# Substitutions in a nanobody against a Prevotellaceae lipocalin-like protein

The target is a lipocalin-like domain-containing protein from Prevotellaceae.

Target sequence: MKRWFLSILLTLACTCTWAQNTNEPFKGHLYNKEYKVYLHINFYQNNILIPGQELFGQVAGYFGADLDSRKWIFTNVTLKDNHTAALLVTNDYGSEDLEATLTAQPDGTFVFEQGKGSTIKFAIQRKWQKMPRRLVFVKQ

Starting nanobody, numbered sequentially along the chain: QLQLVESGGGLVQAGGSMRLSCAASGSISVYPMGWHRQAPGKQRELVAAIFLENTKYDDSVKGRFTISRDNTKNTVYLQMNSLKVEDTAVYYCARINMRTGEASYWGQGTQVTVSS

Predicted complex (target, then binder):
């Protein structure tokens, strides 16, 4: 009797977890394994501190890489709906900027799409690596 | 290439007020901007910085100076109140490299002289 009650509770917990993630998708750490790049975001509280630059205060988030210390800062975020965010992005050198979008997909992935402006890039193995116009991230 | 042009400096009596302006040739709204000053015989120092909704001030000017900006005019301001002789310096507008805290672009400077 006790063991099949546990199975029912696990099933209900799985469905509840899915619903909670779709309500606030733009909060957390998102990763792309192919390029070893990540997003660190909270578009609801805008409470993200930039590592090493905390004196400039809190932002909505940033785009970083495992192999390069550079950050691309999300300097403005407009939530168009529960699943779509429009971004203004500025590099941490203060020299380049672009528009972008982040879209939460029904399958739980996130599509980051570069728009008008510069191209996001990192210095990897002493060479500039430009990020593709479209990247898919997964929540970690 | 971004150009920064300061204006509004001059001679003022101690206890007085002055407003500096910095006109940018391009967008500044998403970049850290700052005012630095260099007194005679001293190193150039950060006086105030603004980034998005955040401001920072050197302790020597807190409560007396206010940094602000008008993004529609691509202009940064420094309102200086309760001026002291020690505030005498060339004041520079800058766009700041967030990684290093150093200026990526400088203006030419505007002289502020506070007389007793």
């Amino acid at each position: 009797m006790k063991r099949w009650f546990l199975s029912i509770l696990l099933t209900l917990a799985c469905t509840c977890t899915w619903a909670q993630n779709t309500n606030e998708p733009f909060k957390g750490h998102l990763y792309n394994k192919e390029y070893k790049v990540y997003l660190h975001i909270n578009f609801y509280q805008n409470n993200i501190l930039i590592p090493g630059q905390e004196l400039f205060g809190q932002v909505a988030g940033y785009f970083g890489a495992d192999l390069d210390s550079r950050k691309w800062i999300f300097t403005n975020v407009t939530l168009k709906d529960n699943h779509t965010a429009a971004l203004l992005v500025t590099n941490d050198y203060g020299s380049e900027d672009l528009e972008a979008t982040l879209t939460a997909q029904p399958d739980g992935t996130f599509v980051f799409e570069q728009g008008k402006g510069s191209t996001i890039k990192f210095a990897i193995q002493r060479k500039w690596q430009k990020m593709p116009r479209r990247l898919v991230f997964v929540k970690q | 290439q971004l150009q920064l042009v300061e204006s509004g400096g001059g001679l003022v009596q101690a206890g007085g007020s002055m407003r500096l302006s910095c006109a940018a040739s391009g967008s500044i709204s998403v970049y850290p901007m700052g005012w630095h000053r260099q007194a005679p015989g001293k190193q150039r120092e950060l006086v105030a910085a603004i980034f998005l909704e955040n401001t920072k001030y050197d302790d020597s000017v807190k409560g007396r100076f206010t940094i602000s900006r008008d993004n529609t005019k691509n202009t940064v301001y420094l309102q200086m109140n309760s001026l002291k002789v020690e505030d005498t310096a060339v004041y520079y507008c800058a766009r700041i490299n967030m990684r290093t805290g150093e200026a990526s672009y400088w203006g030419q400077g505007t002289q502020v002289t506070v007389s007793s």

All structures and binding outcomes here are computed predictions rather than measurements.

## Candidate 1: p.Ser104Ile

Binder Ser104, in CDR3, hydrogen-bonds to the backbone of target Tyr93. Following p.Ser104Ile, the nanobody is predicted to bind far more tightly, and it becomes the current lead. Ile104 gives up that bond and rests against target Gly94. Glycine leaves its backbone exposed, which probably suits a nonpolar cover.

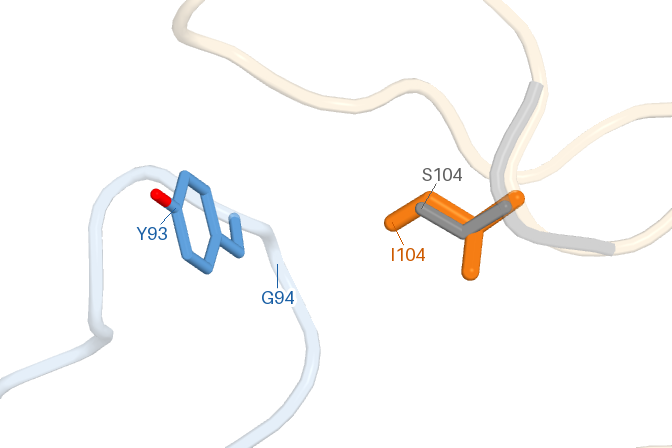
Binder p.Ser104Ile beside target Tyr93 and Gly94, with the old side chain gray, the new one orange and target residues blue. In every panel, a dashed line is a polar contact in that particular model; some don't hold up in repeat predictions, and the text doesn't count them.

## Candidate 2: p.Pro32Thr/p.Asn97Ser

Binder Pro32 in CDR1 touches target Phe56, and binder Asn97 in CDR3 touches target Tyr93. If both substitutions are made, predicted binding is much better, so both join the current lead. The new residues keep those contacts, and Ser97 adds a hydrogen bond to the Tyr93 backbone. That bond may help, though neither substitution can be credited alone.

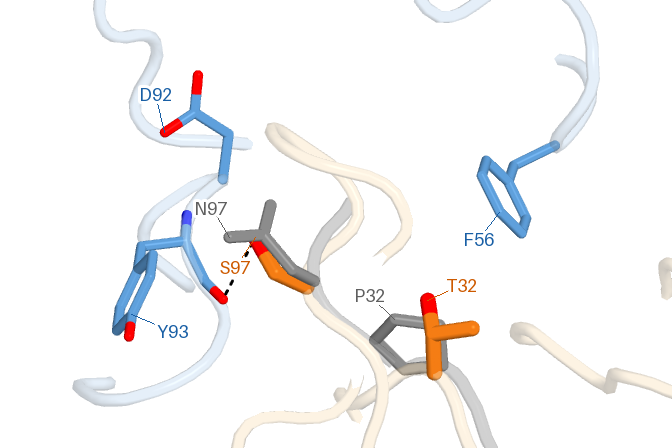
Binder p.Pro32Thr/p.Asn97Ser with target Phe56, Asp92 and Tyr93.

## Candidate 3: p.Val30Asn/p.Tyr31His/p.Gly101Leu

In CDR1, Val30 contacts target Thr75, Leu88, Thr90 and Asp97, while binder Tyr31 lies across target Thr90, Gly94, Ser95 and Asp97. CDR3's Gly101 has no stable partner. The combination is classed as strongly affinity-reducing in the prediction and is dropped. Binder Asn30 bonds to target Thr75 and binder Leu101 reaches target Phe56, but His31 only grazes the surface. Lost tyrosine packing may contribute.

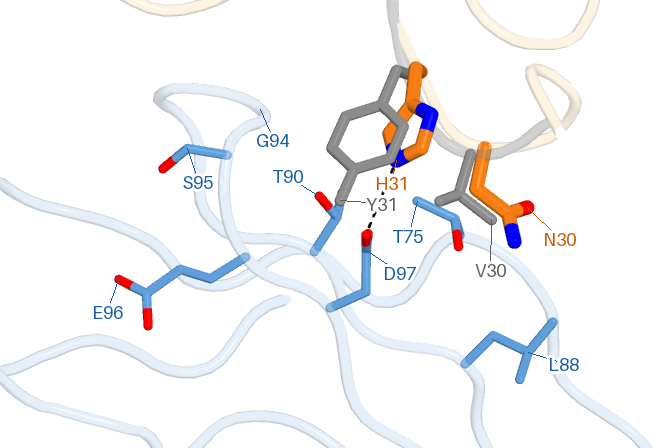
Binder p.Val30Asn/p.Tyr31His with target Thr75, Leu88, Thr90, Gly94 and Asp97.

## Candidate 4: p.Arg95Asn

CDR3's Arg95 hydrogen-bonds to the backbone of target Gly94. The p.Arg95Asn variant's computed affinity falls sharply, so arginine stays. Asn95 hardly meets Gly94, presumably because it is too short to deliver the bond.

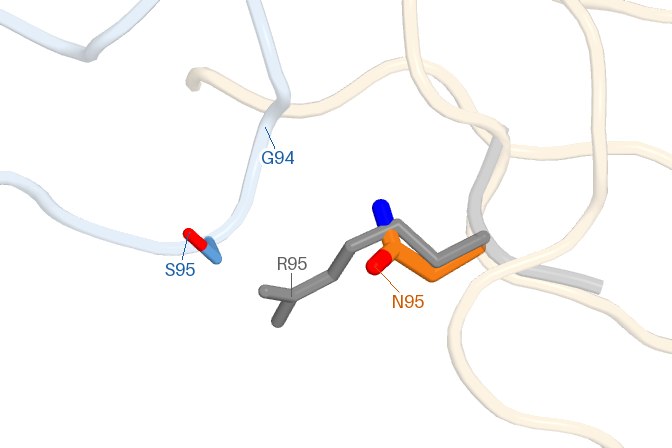
Binder p.Arg95Asn with target Gly94 and Ser95.

## Candidate 5: p.Met98Leu/p.Gly101Leu

CDR3's Met98 sits against target Gln53, Phe56 and Ile73 and pairs backbones with Asp92; binder Gly101 makes no lasting contact. Following both substitutions, binding is predicted to be far weaker, and the current lead stands. Both leucines touch target Phe56. Leu98 keeps the backbone pairing and bonds to Gln53, but no longer packs against Gln53 or Ile73. Binder Tyr31 and Ser97 also lose contacts, suggesting that the pair shifts how the loops sit.

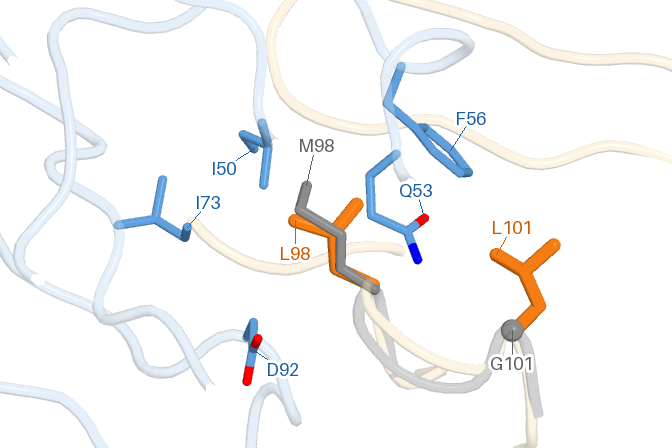
Binder p.Met98Leu/p.Gly101Leu with target Gln53, Phe56, Ile73 and Asp92.

## Candidate 6: p.Tyr31Gln/p.Arg99Asn

Binder Tyr31 hydrogen-bonds to target Asp97, while CDR3's Arg99 forms a salt bridge with target Asp92, bonds to Ser69 and lies against the like-charged Arg70. If both are replaced, binding is expected to be much poorer, and the candidate is discarded. No reliable pose emerges. Losing an aromatic surface and a charge pair together is a plausible cause.

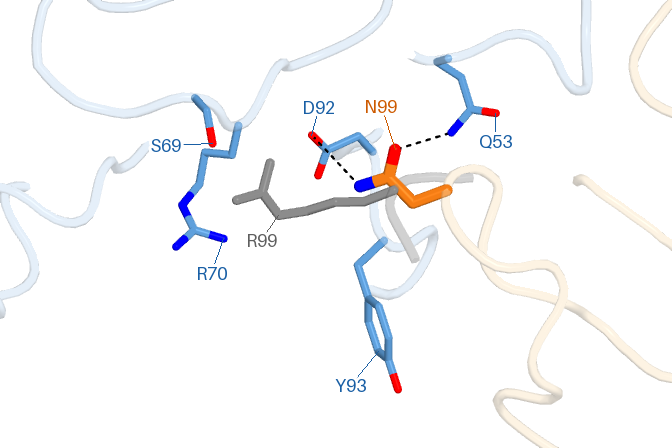
Binder p.Arg99Asn with target Ser69, Arg70 and Asp92.

## Candidate 7: p.Thr32Pro/p.Ser97Arg

Binder Thr32 touches target Phe56, and binder Ser97 bonds to target Tyr93. The prediction classes this pair as strongly affinity-reducing, and neither is kept. The nanobody cannot be placed with confidence. Since the starting design accommodates Pro32, suspicion falls on the bulky arginine.

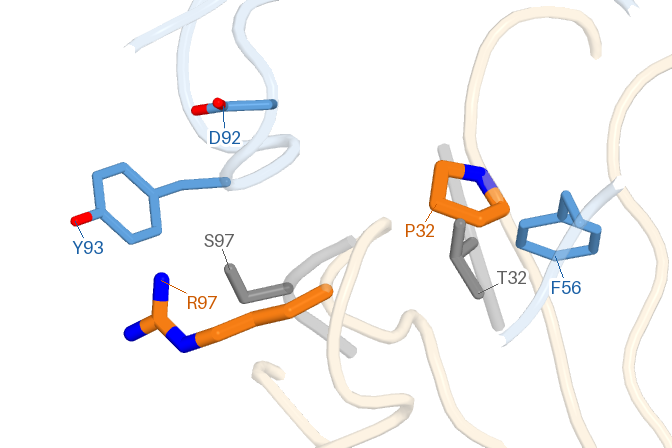
Binder p.Thr32Pro/p.Ser97Arg with target Phe56, Asp92 and Tyr93.

## Candidate 8: p.Tyr31His

Binder Tyr31 covers target Thr90, Gly94, Ser95 and Asp97. The p.Tyr31His variant's predicted affinity decreases, so tyrosine stays. His31 still touches and hydrogen-bonds to Asp97 but loses the other three partners. The larger ring's coverage apparently matters beyond the hydrogen bond.

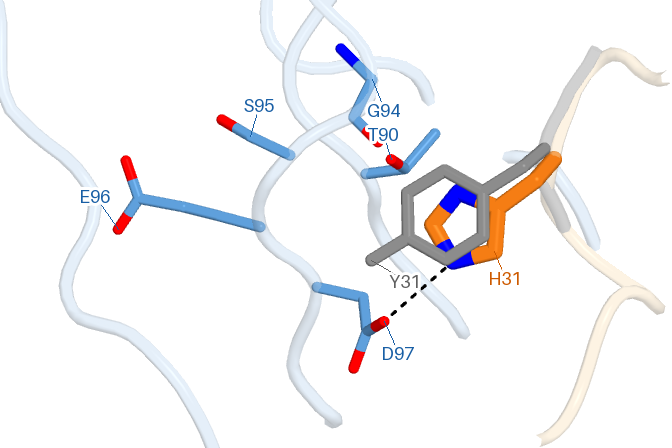
Binder p.Tyr31His with target Thr90, Gly94, Ser95 and Asp97.

## Candidate 9: p.Ile28Val/p.Tyr31His/p.Met98Leu

CDR1's Ile28 has no regular partner, binder Tyr31 spans the target's Thr90–Asp97 patch, and binder Met98 touches target Gln53, Phe56 and Ile73. Following these substitutions, the nanobody is predicted to bind less tightly, leaving the current lead unchanged. Val28 remains uninvolved, and His31 hydrogen-bonds to target Thr90, Gly94 and Asp97. Leu98 retains only Phe56 of methionine's packing partners. The extra bonds seem not to repay the lost packing.

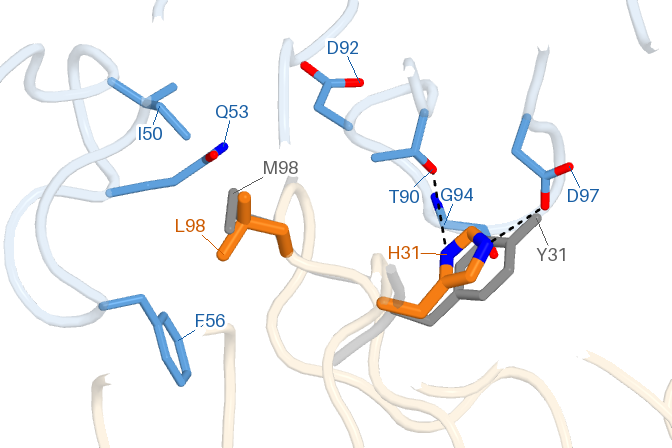
Binder p.Tyr31His/p.Met98Leu with target Phe56, Thr90, Gly94 and Asp97.

## Candidate 10: p.Val30Asn

Binder Val30 touches target Thr75, Leu88 and Asp97, and its backbone bonds to Thr90. If p.Val30Asn is made alone, binding is expected to be comparable, and the current lead keeps valine. Asn30 holds on to Thr75 and Thr90, trading the other contacts for a hydrogen bond to Thr75. This looks like an even exchange, making Asn30 an unlikely sole cause of candidate 3's decline.

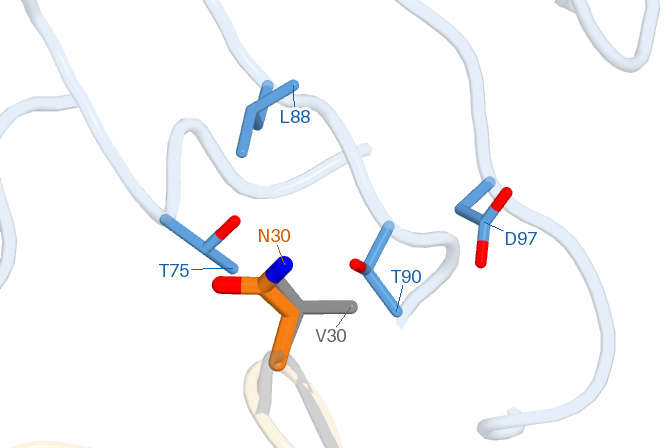
Binder p.Val30Asn with target Thr75, Leu88, Thr90 and Asp97.

## Candidate 11: p.Ile104Ser

Binder Ile104 now covers target Tyr93 and Gly94. Reverting it to serine is classed, by prediction, as strongly affinity-reducing, so isoleucine stays. There is no trustworthy pose to inspect, but the nonpolar cover appears to matter even with binder Thr32 and Ser97 present.

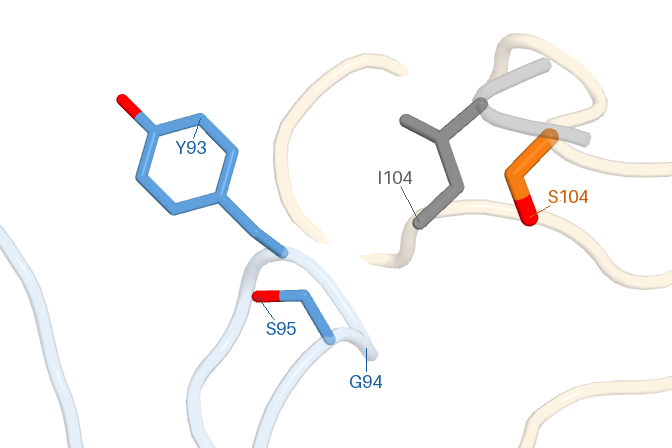
Binder p.Ile104Ser with target Tyr93, Gly94 and Ser95.

## Candidate 12: p.Ser97Arg

Binder Ser97 sits against target Tyr93 and bonds to its backbone. The p.Ser97Arg variant's modelled affinity drops steeply, and it is set aside. Its pose is uncertain, perhaps because arginine cannot fit so close to the target loop. This substitution alone could account for candidate 7.

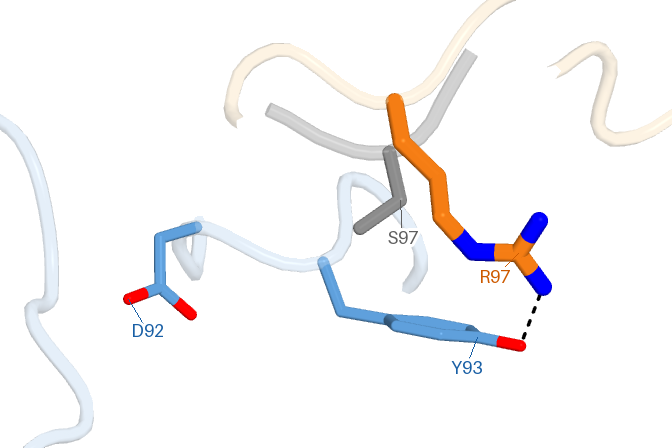
Binder p.Ser97Arg with target Asp92 and Tyr93.

## Candidate 13: p.Asn54Trp/p.Arg99Gln

CDR2's Asn54 touches target Phe56 and bonds to its backbone, while binder Arg99 pairs with target Asp92. Following both substitutions, predicted binding is far weaker, and neither is carried forward. The complex has no dependable pose. As in candidate 6, the charge needed for the salt bridge is gone, although tryptophan's bulk could also be responsible.

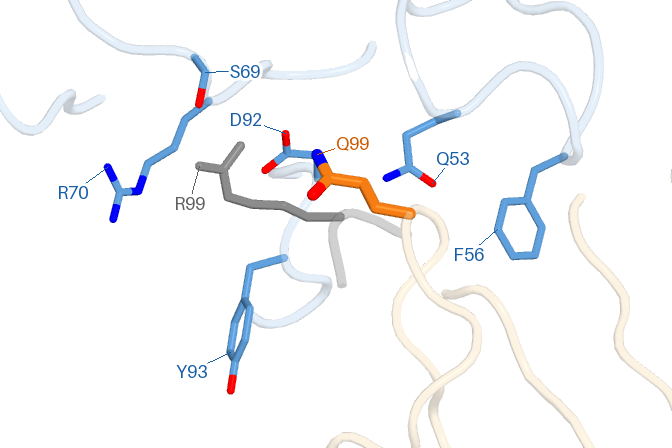
Binder p.Arg99Gln, laid onto the earlier design's pose, with target Ser69, Arg70 and Asp92.

## Candidate 14: p.Val30Ser/p.Thr32Leu/p.Met98Leu

Binder Val30 lies on the target strands around Thr75, Leu88 and Thr90. Binder Thr32 and Met98 share target Phe56, with methionine also reaching Gln53 and Ile73. If all three are replaced, binding is predicted to be better, and this becomes the current lead.

Ser30 hydrogen-bonds to target Thr75, and binder Leu32 rests on target Phe56. Binder Leu98 keeps only its backbone pairing with target Asp92. A more hydrophobic partner for the Phe56 ring could help, but the contacts do not clearly explain the gain, and no substitution is isolated.

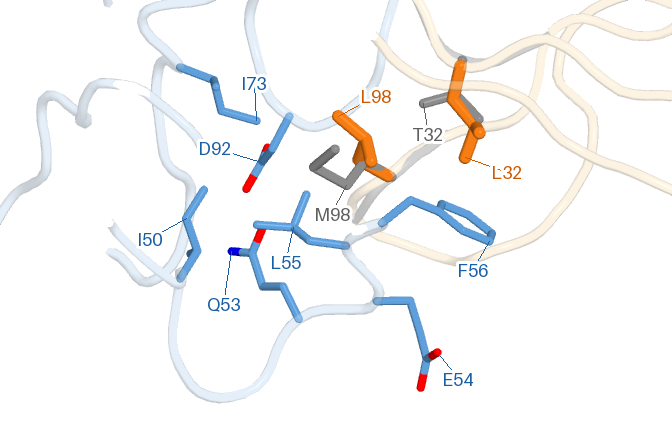
Binder p.Thr32Leu/p.Met98Leu with target Gln53, Phe56, Ile73 and Asp92.

## Candidate 15: p.Ser97Thr

Binder Ser97 still touches and bonds to target Tyr93. The predicted class for p.Ser97Thr is strongly affinity-reducing, so serine stays. Thr97 preserves both interactions and adds a bond to the backbone of target Asp92, so the contacts do not explain the loss. Its branching methyl group might strain the local fit.

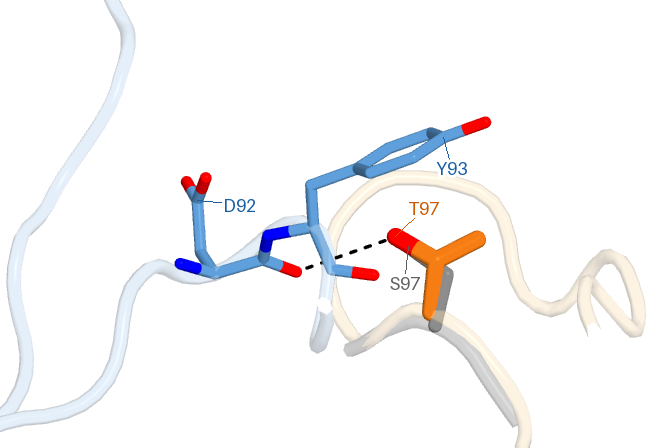
Binder p.Ser97Thr with target Asp92 and Tyr93.

## Candidate 16: p.Glu53Gly/p.Ile104Thr

CDR2's Glu53 has no persistent contact, while binder Ile104 covers target Tyr93 and Gly94. This variant's computed affinity decreases greatly, and it is dropped. Gly53 also lacks a partner, and Thr104 only brushes the target loop, although binder Arg99 gains contacts. A smaller, polar residue at 104 probably costs packing, as with serine, but glycine may also loosen CDR2.

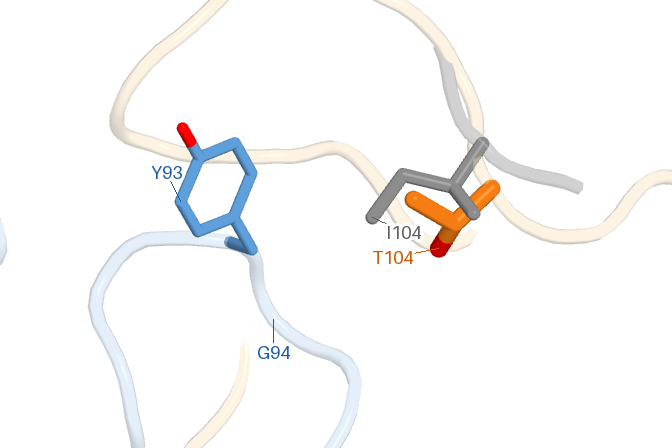
Binder p.Ile104Thr with target Tyr93 and Gly94.

## Candidate 17: p.Tyr31Val

Binder Tyr31 lies over target Thr90, Gly94 and Asp97, hydrogen-bonding to the last. Following p.Tyr31Val, the nanobody is expected to bind far less tightly, and the current lead stands. Val31 scarcely reaches target Gly94, and binder Ser97 loses its bond to target Tyr93. Valine probably lacks both the reach and the hydrogen-bonding group that this site favors.

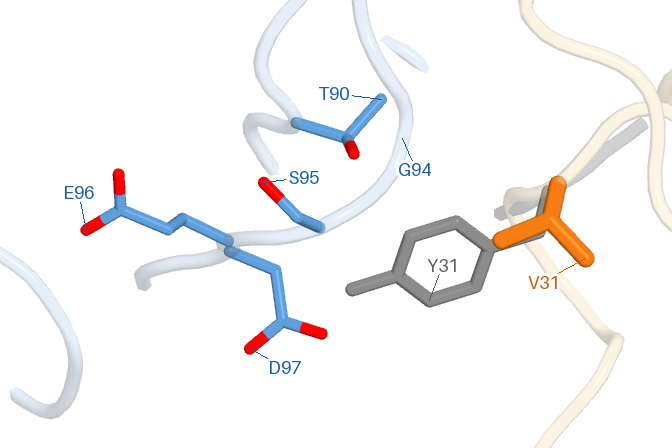
Binder p.Tyr31Val with target Thr90, Gly94 and Asp97.

## The resulting design

The best design overall is candidate 14, predicted to bind far better than the start, with a confidently modelled interface. Relative to the start, it carries p.Val30Ser/p.Pro32Leu/p.Asn97Ser/p.Met98Leu/p.Ser104Ile.

Final sequence: QLQLVESGGGLVQAGGSMRLSCAASGSISSYLMGWHRQAPGKQRELVAAIFLENTKYDDSVKGRFTISRDNTKNTVYLQMNSLKVEDTAVYYCARISLRTGEAIYWGQGTQVTVSS

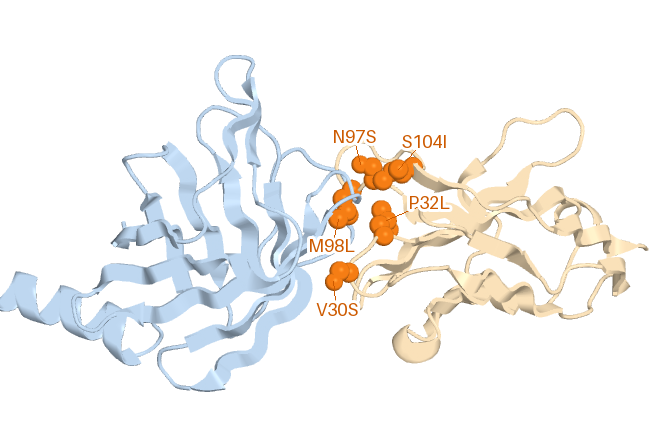
The whole final complex, with the target pale blue, the binder pale orange and side chains that differ from the start as orange spheres.

## What this target wants from a binder

The predictions favor a close fit around the target's Asp92–Gly94 loop. On the binder, that means nonpolar Ile104, small unbranched Ser97, long Arg95, and Tyr31, which combines broad packing with a hydrogen bond to target Asp97. Binder Arg99 and its salt bridge also look worth keeping, though it is only replaced alongside other substitutions.

Target Phe56 and Thr75 provide the other footholds. Binder Leu32 and Asn54 meet the first, and binder Ser30, Phe51 and Leu52 meet the second. Position 30 accepts modest polar or nonpolar side chains. Position 98 pairs backbones with target Asp92 as either methionine or leucine, with leucine's outcome depending on its companions.

The predictions argue against shrinking binder Tyr31 or Arg95, putting arginine or threonine at 97, or using a small polar residue at 104. Both combinations containing binder Leu101 also fare poorly. An extra hydrogen bond is no guarantee of better predicted binding, especially when packing is lost.